Researcher: The target is [ribosomal protein bS18]-alanine N-acetyltransferase from an Oscillospiraceae bacterium: MIEFVLMEKRHLDGLVKVEEECFNSGYAKNTFEKELENKIAVYFVAEEADEVLGYAGMWNICGSADIMNVGVLKKNRCMGIAQKLLFVIEDYCRRNNVFEINLEVRKSNIPARNLYKKLGYNEIDVRKGYYDGKEDAVIMKKILTGDEK

The starting binder is a nanobody, numbered sequentially rather than by an antibody scheme: QVQLQESGGGLEQAGDSLRLSCAASGLTLIRAVMGWFRQAPGKEREFVAYIIWINGMTYYTNSVKGRFTISRDNAKNTVYLQMNSLKPEDTAVYYCARGPPFGYRNFSTNADYWGQGTQVTVSS

Backbone model:
């Protein structure tokens, strides 16, 4: 049974594996350790039998949240884990007075953009050349203003 | 006008210290991650350090950890990089950058504003 829990120190090795597969590195173990101490950071882990399957993290800055990462191991994709992680983040945000959630995505990543639109995110801006000076980022936002629960 | 202005670069000897400054104008920094990057001749630009503006938490690349300190002055809208125990391999153009909270994973690809850079040269 897949559980969705707050990130703890015991997850760090598994999180590094997710980062290495999904993003070609980036988040060193020390970075995740720092995020455990970061009071604006909230990370949820999808786990089963002590194995990390994926995660999603955000920062809450004065009620405006920003998605840091969403990553799911390749073997665990197509099981709705990323969508469930985003639902867990949204539920947390609504219970903690967050009024909006922001994210960015590569303009060419049509599948991710379509998923976020399905989840209620709207495309609000484009940052030209954001990815390596070569590809634009689409900025997406979901407004939460107390319209659920 | 949005602008990041670096200053403080120069020529130093190995073991010396140097402080870089980056003044931000026309930018609201409360939601920002501010960072320093460097680019040596013929190499890719690399991350050095960043600071989360709202709470002051800092992160460093391993090669500068313990030698460099990033800090901020909220009243002056300015970010600093204190560089101690300089080594010849620290020779590079140092860039100040601002990024949004998300996407800092590969900060050089996610920063939305860059300064023009300041040269730091460390002789052996």
């Amino acid at each position: 049974m897949i559980e969705f829990v707050l990130m703890e120190k015991r997850h760090l090795d598994g999180l590094v594996k997710v980062e290495e597969e999904c993003f070609n590195s980036g988040y060193a173990k020390n970075t995740f350790e720092k995020e455990l101490e970061n009071k604006i950071a909230v990370y949820f882990v999808a786990e089963e039998a002590d194995e990390v399957l994926g995660y999603a993290g955000m920062w809450n800055i004065c009620g405006s949240a920003d998605i840091m990462n969403v990553g799911v191991l390749k073997k665990n994709r197509c099981m709705g884990i990323a969508q469930k992680l985003l639902f867990v983040i949204e539920d947390y945000c609504r219970r903690n007075n967050v009024f909006e959630i922001n994210l960015e995505v590569r303009k060419s990543n049509i599948p991710a953009r379509n998923l976020y639109k399905k989840l209620g995110y709207n495309e609000i801006d484009v940052r030209k050349g954001y990815y390596d000076g070569k590809e634009d980022a689409v900025i997406m936002k979901k407004i939460l203003t107390g319209d659920e629960k | 006008q949005v602008q990041l202005q670096e200053s403080g670069g120069g020529l130093e000897q190995a073991g010396d210290s140097l402080r870089l400054s980056c003044a931000a104008s026309g930018l609201t920094l409360i939601r920002a991650v501010m960072g320093w990057f460097r680019q040596a001749p013929g190499k890719e630009r690399e991350f050095v350090a960043y600071i989360i503006w709202i709470n002051g938490m800092t992160y460093y690349t391993n090669s500068v950890k313990g030698r460099f300190t990033i800090s901020r002055d909220n009243a002056k809208n300015t970010v600093y990089l204190q560089m101690n125990s300089l080594k010849p391999e620290d020779t590079a153009v140092y860039y100040c950058a601002r990024g949004p909270p998300f996407g800092y994973r590969n900060f050089s690809t996610n920063a939305d504003y860059w300064g023009q850079g300041t040269q730091v040269t460390v002789s052996s």

Where does it sit?

Modeller: CDR1 meets target Trp59, Ile61 and Asp66, and CDR2 lies along target Lys34 to Ile40. CDR3 spreads from target Glu19 and Tyr27 across Met68 to Arg127 and Tyr130. All structures and outcomes here are computed, and none has been checked by experiment.

Researcher: The first design has Pro101Ser and Gly103Trp in CDR3. The proline rests on target Trp59, Ile61 and Asp66, while the glycine has no stable partner. What happens?

Modeller: Predicted affinity rises, making this the reference, the design that further mutations build on. Ser101 hydrogen-bonds to target Asp66, and the Trp103 backbone to target Tyr130. Either bond might help.

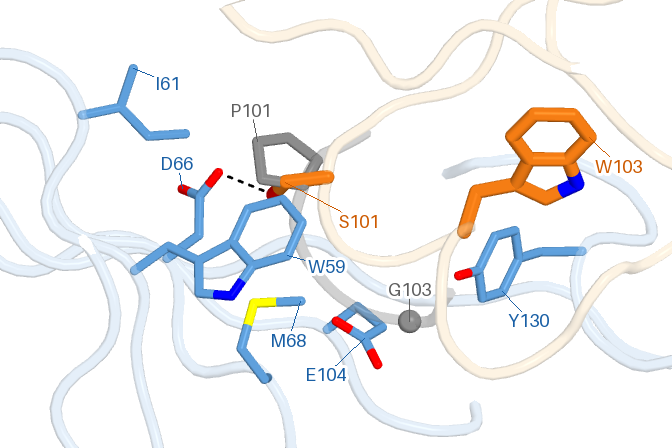
Pro101Ser and Gly103Trp near target Asp66 and Tyr130, with old side chains gray, new ones orange and target residues blue. In every panel, a dashed line is a polar contact in that particular model; a bond that most other predictions lack is treated as absent in the text.

Researcher: What about Ser101Thr, Arg105Lys, Asn106Leu and Ser108Ala? In order, the old residues bond to target Asp66, pair with Glu19, bond to Tyr130 and graze Asp132.

Modeller: The design ranks far worse. It cannot be placed reliably on the target, so there are no contacts to explain why.

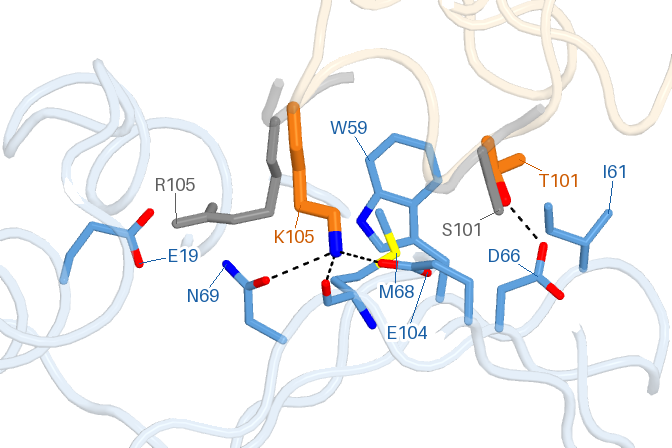
Arg105Lys and Ser101Thr with target Glu19, Asp66 and Asn69.

Researcher: And Pro100Ile, Phe102Ile and Ser108His? Pro100 lies against target Arg127, Phe102 against target Glu104 and Tyr130, and Ser108 brushes target Asp132.

Modeller: This is a better predicted binder and becomes the reference. The nanobody shifts, bringing Ile102 onto target Thr31, Glu35 and Trp59, and Trp103 onto target Thr31, Phe32 and Tyr43. Seating the tryptophan among aromatic rings plausibly outweighs the lost Ser101 hydrogen bond, though no single mutation can be credited.

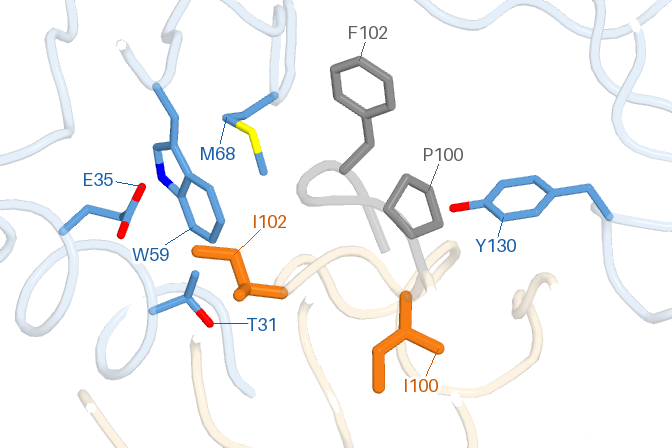
Phe102Ile and Pro100Ile with target Thr31, Glu35, Trp59 and Tyr130, the old binder overlaid on the new pose.

Researcher: Next come Val33Ile, Tyr59Glu and Tyr104Arg. Val33 touches target Trp59, Tyr59 meets target Asn30 and Lys34, and Tyr104 leans on target Tyr27.

Modeller: Predicted affinity falls sharply. Glu59 and Arg104 form salt bridges with target Lys34 and Glu35, but the pose moves and Ile33 and Ile102 are both off target Trp59. The charge pairs apparently cannot replace that packing.

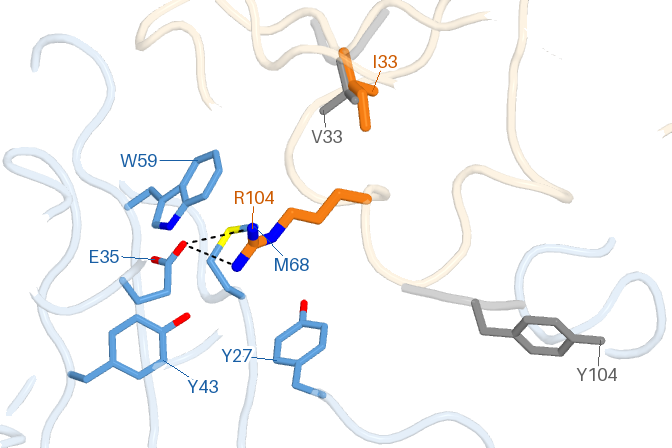
Tyr104Arg and Val33Ile with target Glu35 and Trp59, the old binder overlaid on the new pose.

Researcher: How do Ile52Met, Tyr59Ala and Phe107Leu fare? Ile52 in CDR2 sits on target Trp59, Tyr59 hydrogen-bonds to target Asn30, and Phe107 makes no lasting contact.

Modeller: They rank worse. Met52 keeps target Trp59 and adds Asn38, while Ala59 and Leu107 engage nothing. Removing the tyrosine's contacts is one possible cost.

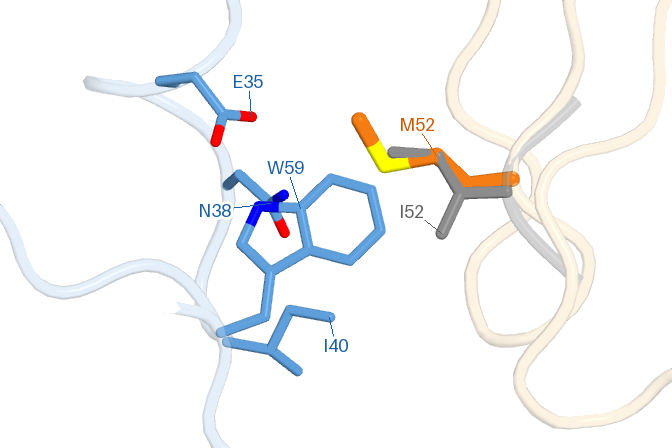
Ile52Met beside target Asn38 and Trp59.

Researcher: What does Tyr104Arg do alone, replacing the ring that lies on target Tyr27?

Modeller: It gives a poorer predicted binder. Arg104 bonds to target Tyr27 and pairs with Glu35, but the binder shifts, separating Ile102 from that glutamate and Tyr59 from target Asn30. In this loop, arginine seems to gain contacts at other residues' expense.

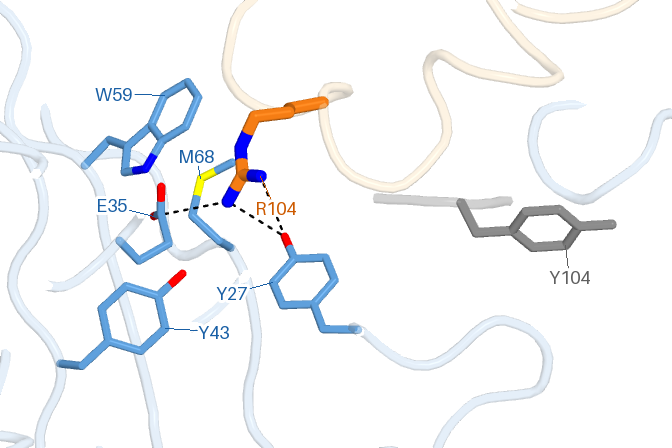
Tyr104Arg with target Tyr27 and Glu35, the old binder overlaid on the new pose.

Researcher: Consider Asn55Asp, Gly99Thr and Asn110Ser. Asn55 hydrogen-bonds to target Asn38, and Gly99 skims target Arg127 and Tyr130. Asn110 contacts target Tyr130, Tyr131 and the Asp132 backbone.

Modeller: That design ranks far worse. Both asparagines' hydrogen bonds vanish, Ser110 retains only target Tyr130, and Thr99 finds no partner. Loosening CDR2 and CDR3 together may be responsible.

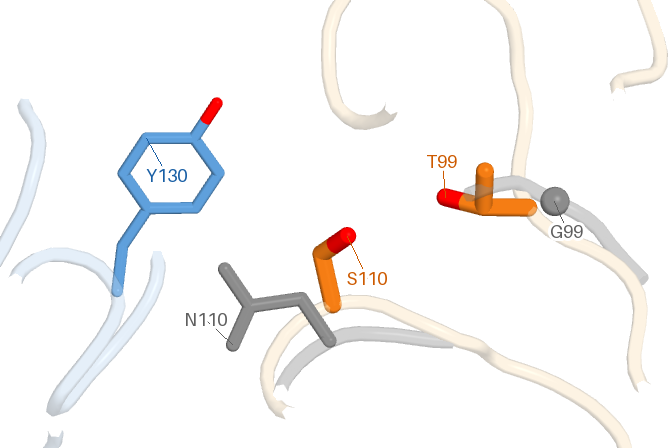
Asn110Ser and Gly99Thr near target Tyr130, the old binder overlaid on the new pose.

Researcher: And Val33Ile by itself, where CDR1 touches target Trp59?

Modeller: Predicted affinity falls steeply. Ile33 still reaches that tryptophan, but Ile102 leaves it as the pose changes, and Trp103 leaves target Thr31. There may be too little room for the extra carbon.

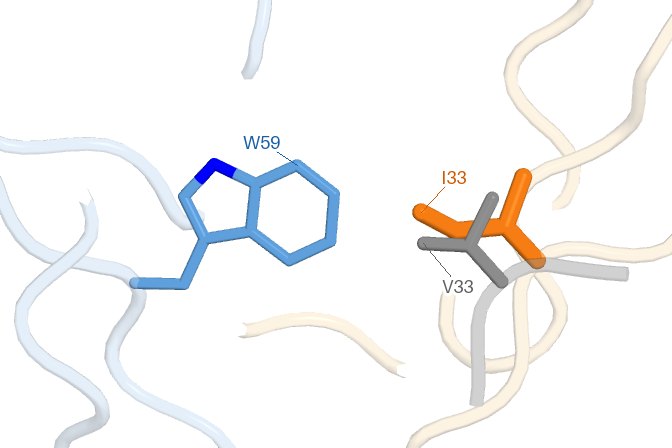
Val33Ile beside target Trp59.

Researcher: What of Ser101Val, Ala111Lys and Asp112Asn? Ser101 and Ala111 make only glancing contact around target Tyr130, while Asp112 forms a salt bridge with target Arg127.

Modeller: The result is a much poorer predicted binder. Val101 rests on target Met68 and Lys111 adds little, while neutral Asn112 lets go of target Arg127. The lost charge pair is a likely contributor, though it is not tested alone.

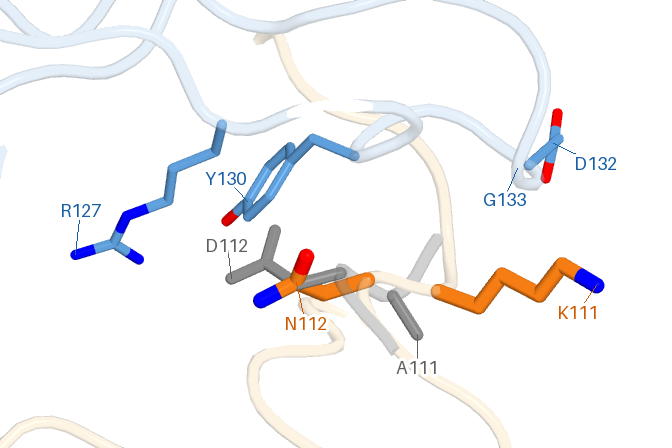
Asp112Asn and Ala111Lys with target Arg127 and Tyr130, the old binder overlaid on the new pose.

Researcher: How does Tyr59Glu do on its own? The tyrosine lies against target Asn30 and Lys34.

Modeller: It ranks far worse. Glu59 pairs with target Lys34, but the binder moves, taking Val33 off target Trp59 and Trp103 off target Thr31. In this setting, the salt bridge seems to come with a less favorable pose.

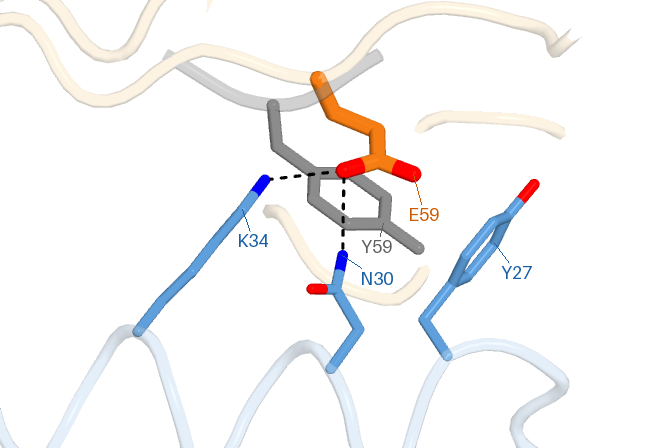
Tyr59Glu with target Tyr27, Asn30 and Lys34.

Researcher: And Tyr59Glu together with Tyr104Arg, replacing the rings on target Asn30 and Tyr27?

Modeller: Predicted affinity falls a long way. Salt bridges form to target Lys34 and Glu35, yet Val33 and Ile102 both lose target Trp59. Again, displaced packing is the probable price.

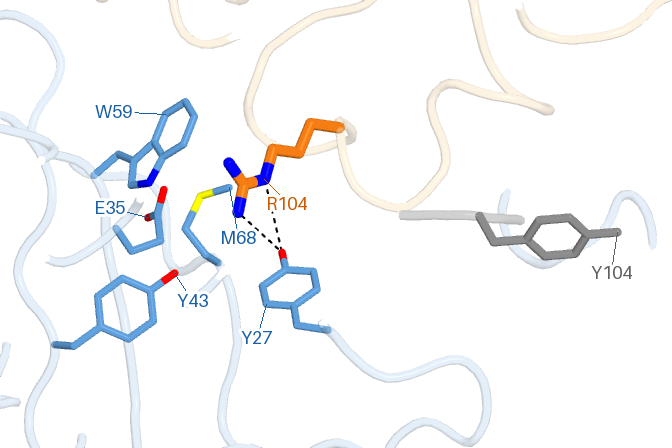
Tyr104Arg with target Tyr27, Glu35 and Trp59, the old binder overlaid on the new pose.

Researcher: Now Arg31Tyr and Asn106Ser. Arg31 in CDR1 touches target Ile61, bonds to Ser64 and pairs with Asp66. Binder Asn106 just reaches target Met68.

Modeller: This ranks far worse. Tyr31 keeps only target Ile61, and Ser106 has no stable contact. Tyrosine cannot supply a positive charge for the target aspartate, which may explain part of the drop.

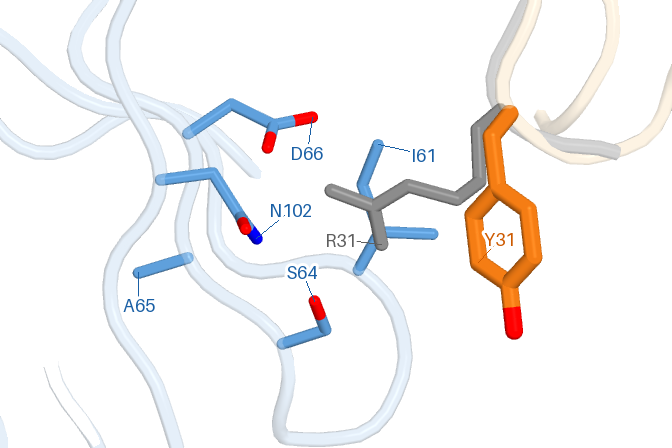
Arg31Tyr with target Ile61, Ser64 and Asp66.

Researcher: What about Thr109Lys? The threonine sits against target Asp132.

Modeller: It makes a far poorer predicted binder. Lys109 only grazes target Ser25 and Asp132, forming no salt bridge. The pose shifts and Ile102 and Trp103 lose contacts, suggesting that the long side chain fits badly despite its complementary charge.

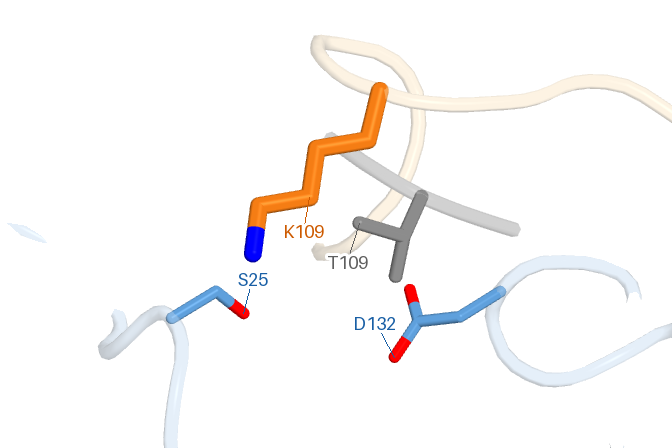
Thr109Lys near target Ser25 and Asp132.

Researcher: Take Arg31Lys, Asn55Leu and Tyr59Asp. The old residues hydrogen-bond to target Ser64, Asn38 and Asn30 respectively, and the arginine also pairs with target Asp66.

Modeller: Predicted affinity falls heavily. Lys31 preserves the arginine's partners, but Leu55 trades its hydrogen bond for packing and Asp59 disengages as the binder moves. That points tentatively to the CDR2 mutations.

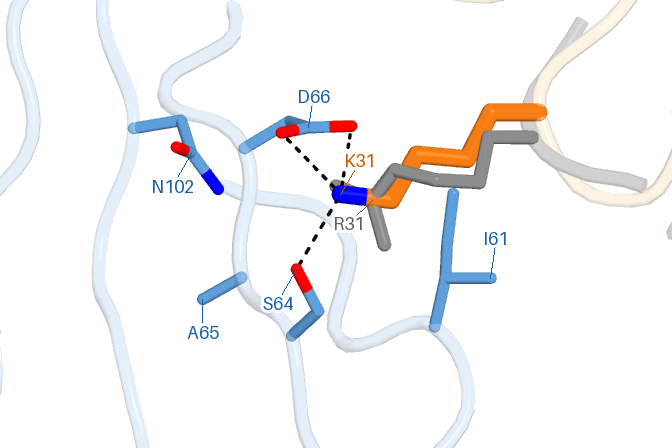
Arg31Lys with target Ile61, Ser64 and Asp66.

Researcher: Then Tyr59Phe, Tyr104Arg, Arg105Leu and Asn106Arg? Tyr59 meets target Asn30 and Lys34, Tyr104 target Tyr27, and Arg105 target Phe23 and Asn69. Asn106 brushes target Met68.

Modeller: The design ranks better and becomes the reference. In a shifted pose, Arg104 pairs with target Glu104 and hydrogen-bonds to target Asn69 and the Met68 backbone. Phe59 rests on target Asn30 and Thr31, while Leu105 and Arg106 make little or no contact. Since Tyr104Arg alone ranks worse, context matters: removing Arg105 may free the site by target Asn69 for Arg104.

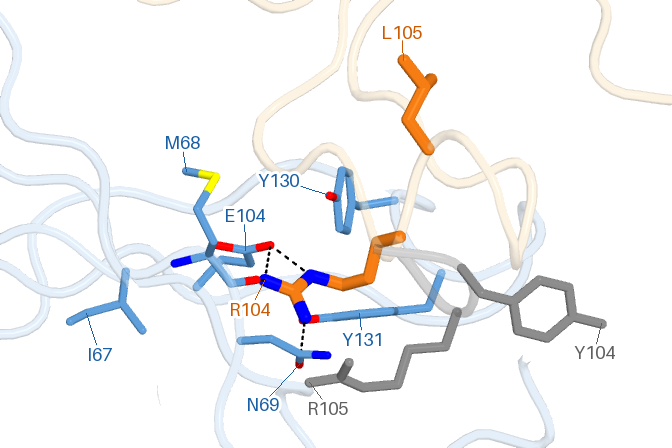
Tyr104Arg and Arg105Leu with target Met68, Asn69 and Glu104, the old binder overlaid on the new pose.

Researcher: From there, what does Phe59Glu do? The ring lies on target Asn30 and Thr31.

Modeller: Predicted affinity rises, and this is the new reference. Glu59 hydrogen-bonds to both residues, and the binder's Thr58 backbone bonds to target Lys34. Glutamate is costly here in the earlier pose, but this one appears to offer it polar partners without rearrangement.

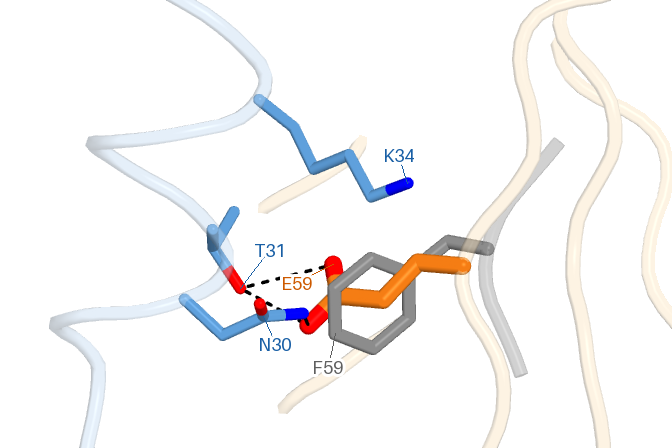
Phe59Glu with target Asn30, Thr31 and Lys34.

Researcher: And Trp103Gly? The tryptophan sits among target Glu19, Thr31, Phe32, Met68 and Asn69, and hydrogen-bonds to target Tyr43.

Modeller: It ranks far worse. Gly103 scarcely reaches the target, the pose changes, and Glu59 loses target Thr31. This single mutation suggests that the large ring both fills a pocket and holds the binder in position.

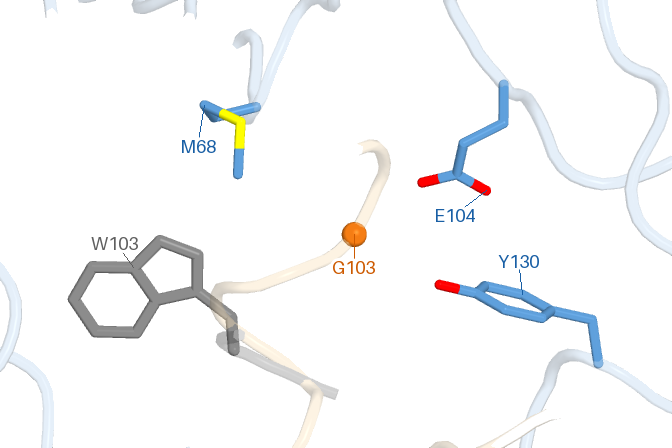
Trp103Gly with target Met68, Glu104 and Tyr130, the old binder overlaid on the new pose.

Researcher: What about Ala111Leu, where the alanine lightly touches target Tyr130?

Modeller: Predicted affinity falls sharply. Leu111 gains a backbone hydrogen bond with that tyrosine, but Ser101 and Arg104 lose contacts with target Met68. The added bulk may disturb how CDR3 sits.

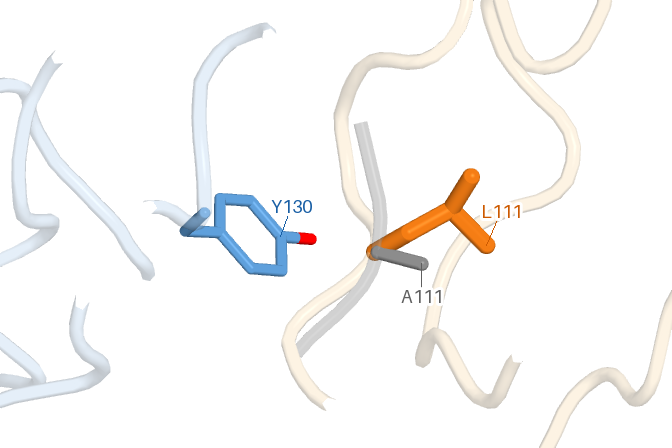
Ala111Leu beside target Tyr130.

Researcher: Which design is best overall?

Modeller: The one made by Phe59Glu, which ranks far better than the start and has a confidently predicted interface. Relative to the start, it carries Tyr59Glu, Pro100Ile, Pro101Ser, Phe102Ile, Gly103Trp, Tyr104Arg, Arg105Leu, Asn106Arg and Ser108His.

Its sequence is: QVQLQESGGGLEQAGDSLRLSCAASGLTLIRAVMGWFRQAPGKEREFVAYIIWINGMTEYTNSVKGRFTISRDNAKNTVYLQMNSLKPEDTAVYYCARGISIWRLRFHTNADYWGQGTQVTVSS

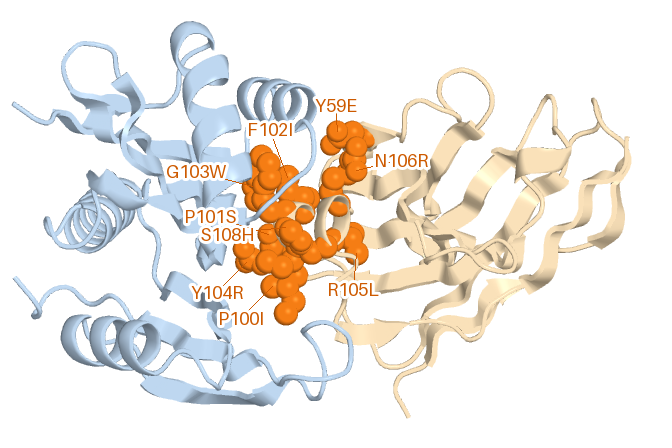
The final complex, with the target pale blue, the binder pale orange and side chains that differ from the start as orange spheres.

Researcher: So what does this target want from a binder?

Modeller: The predictions favor a CDR3 built around a large aromatic residue, Trp103, against target Phe32, Tyr43 and Met68. Flanking it are aliphatic Ile102 on target Trp59 and positively charged Arg104 at target Glu104, though each of those gains comes within a group of mutations. In that pose, binder position 59 favors glutamate, which accepts hydrogen bonds from target Asn30 and Thr31.

With less direct evidence, they favor keeping a positive charge at binder 31 for target Asp66, a negative one at binder 112 for target Arg127, and asparagines at binder 55 and 110 for target Asn38 and Asp132.

They disfavor glycine at binder 103 and, in the poses tested, the larger Ile33, Lys109 and Leu111. They also disfavor new salt bridges that displace existing packing, so a charged side chain needs judging together with its neighbors and the pose they produce.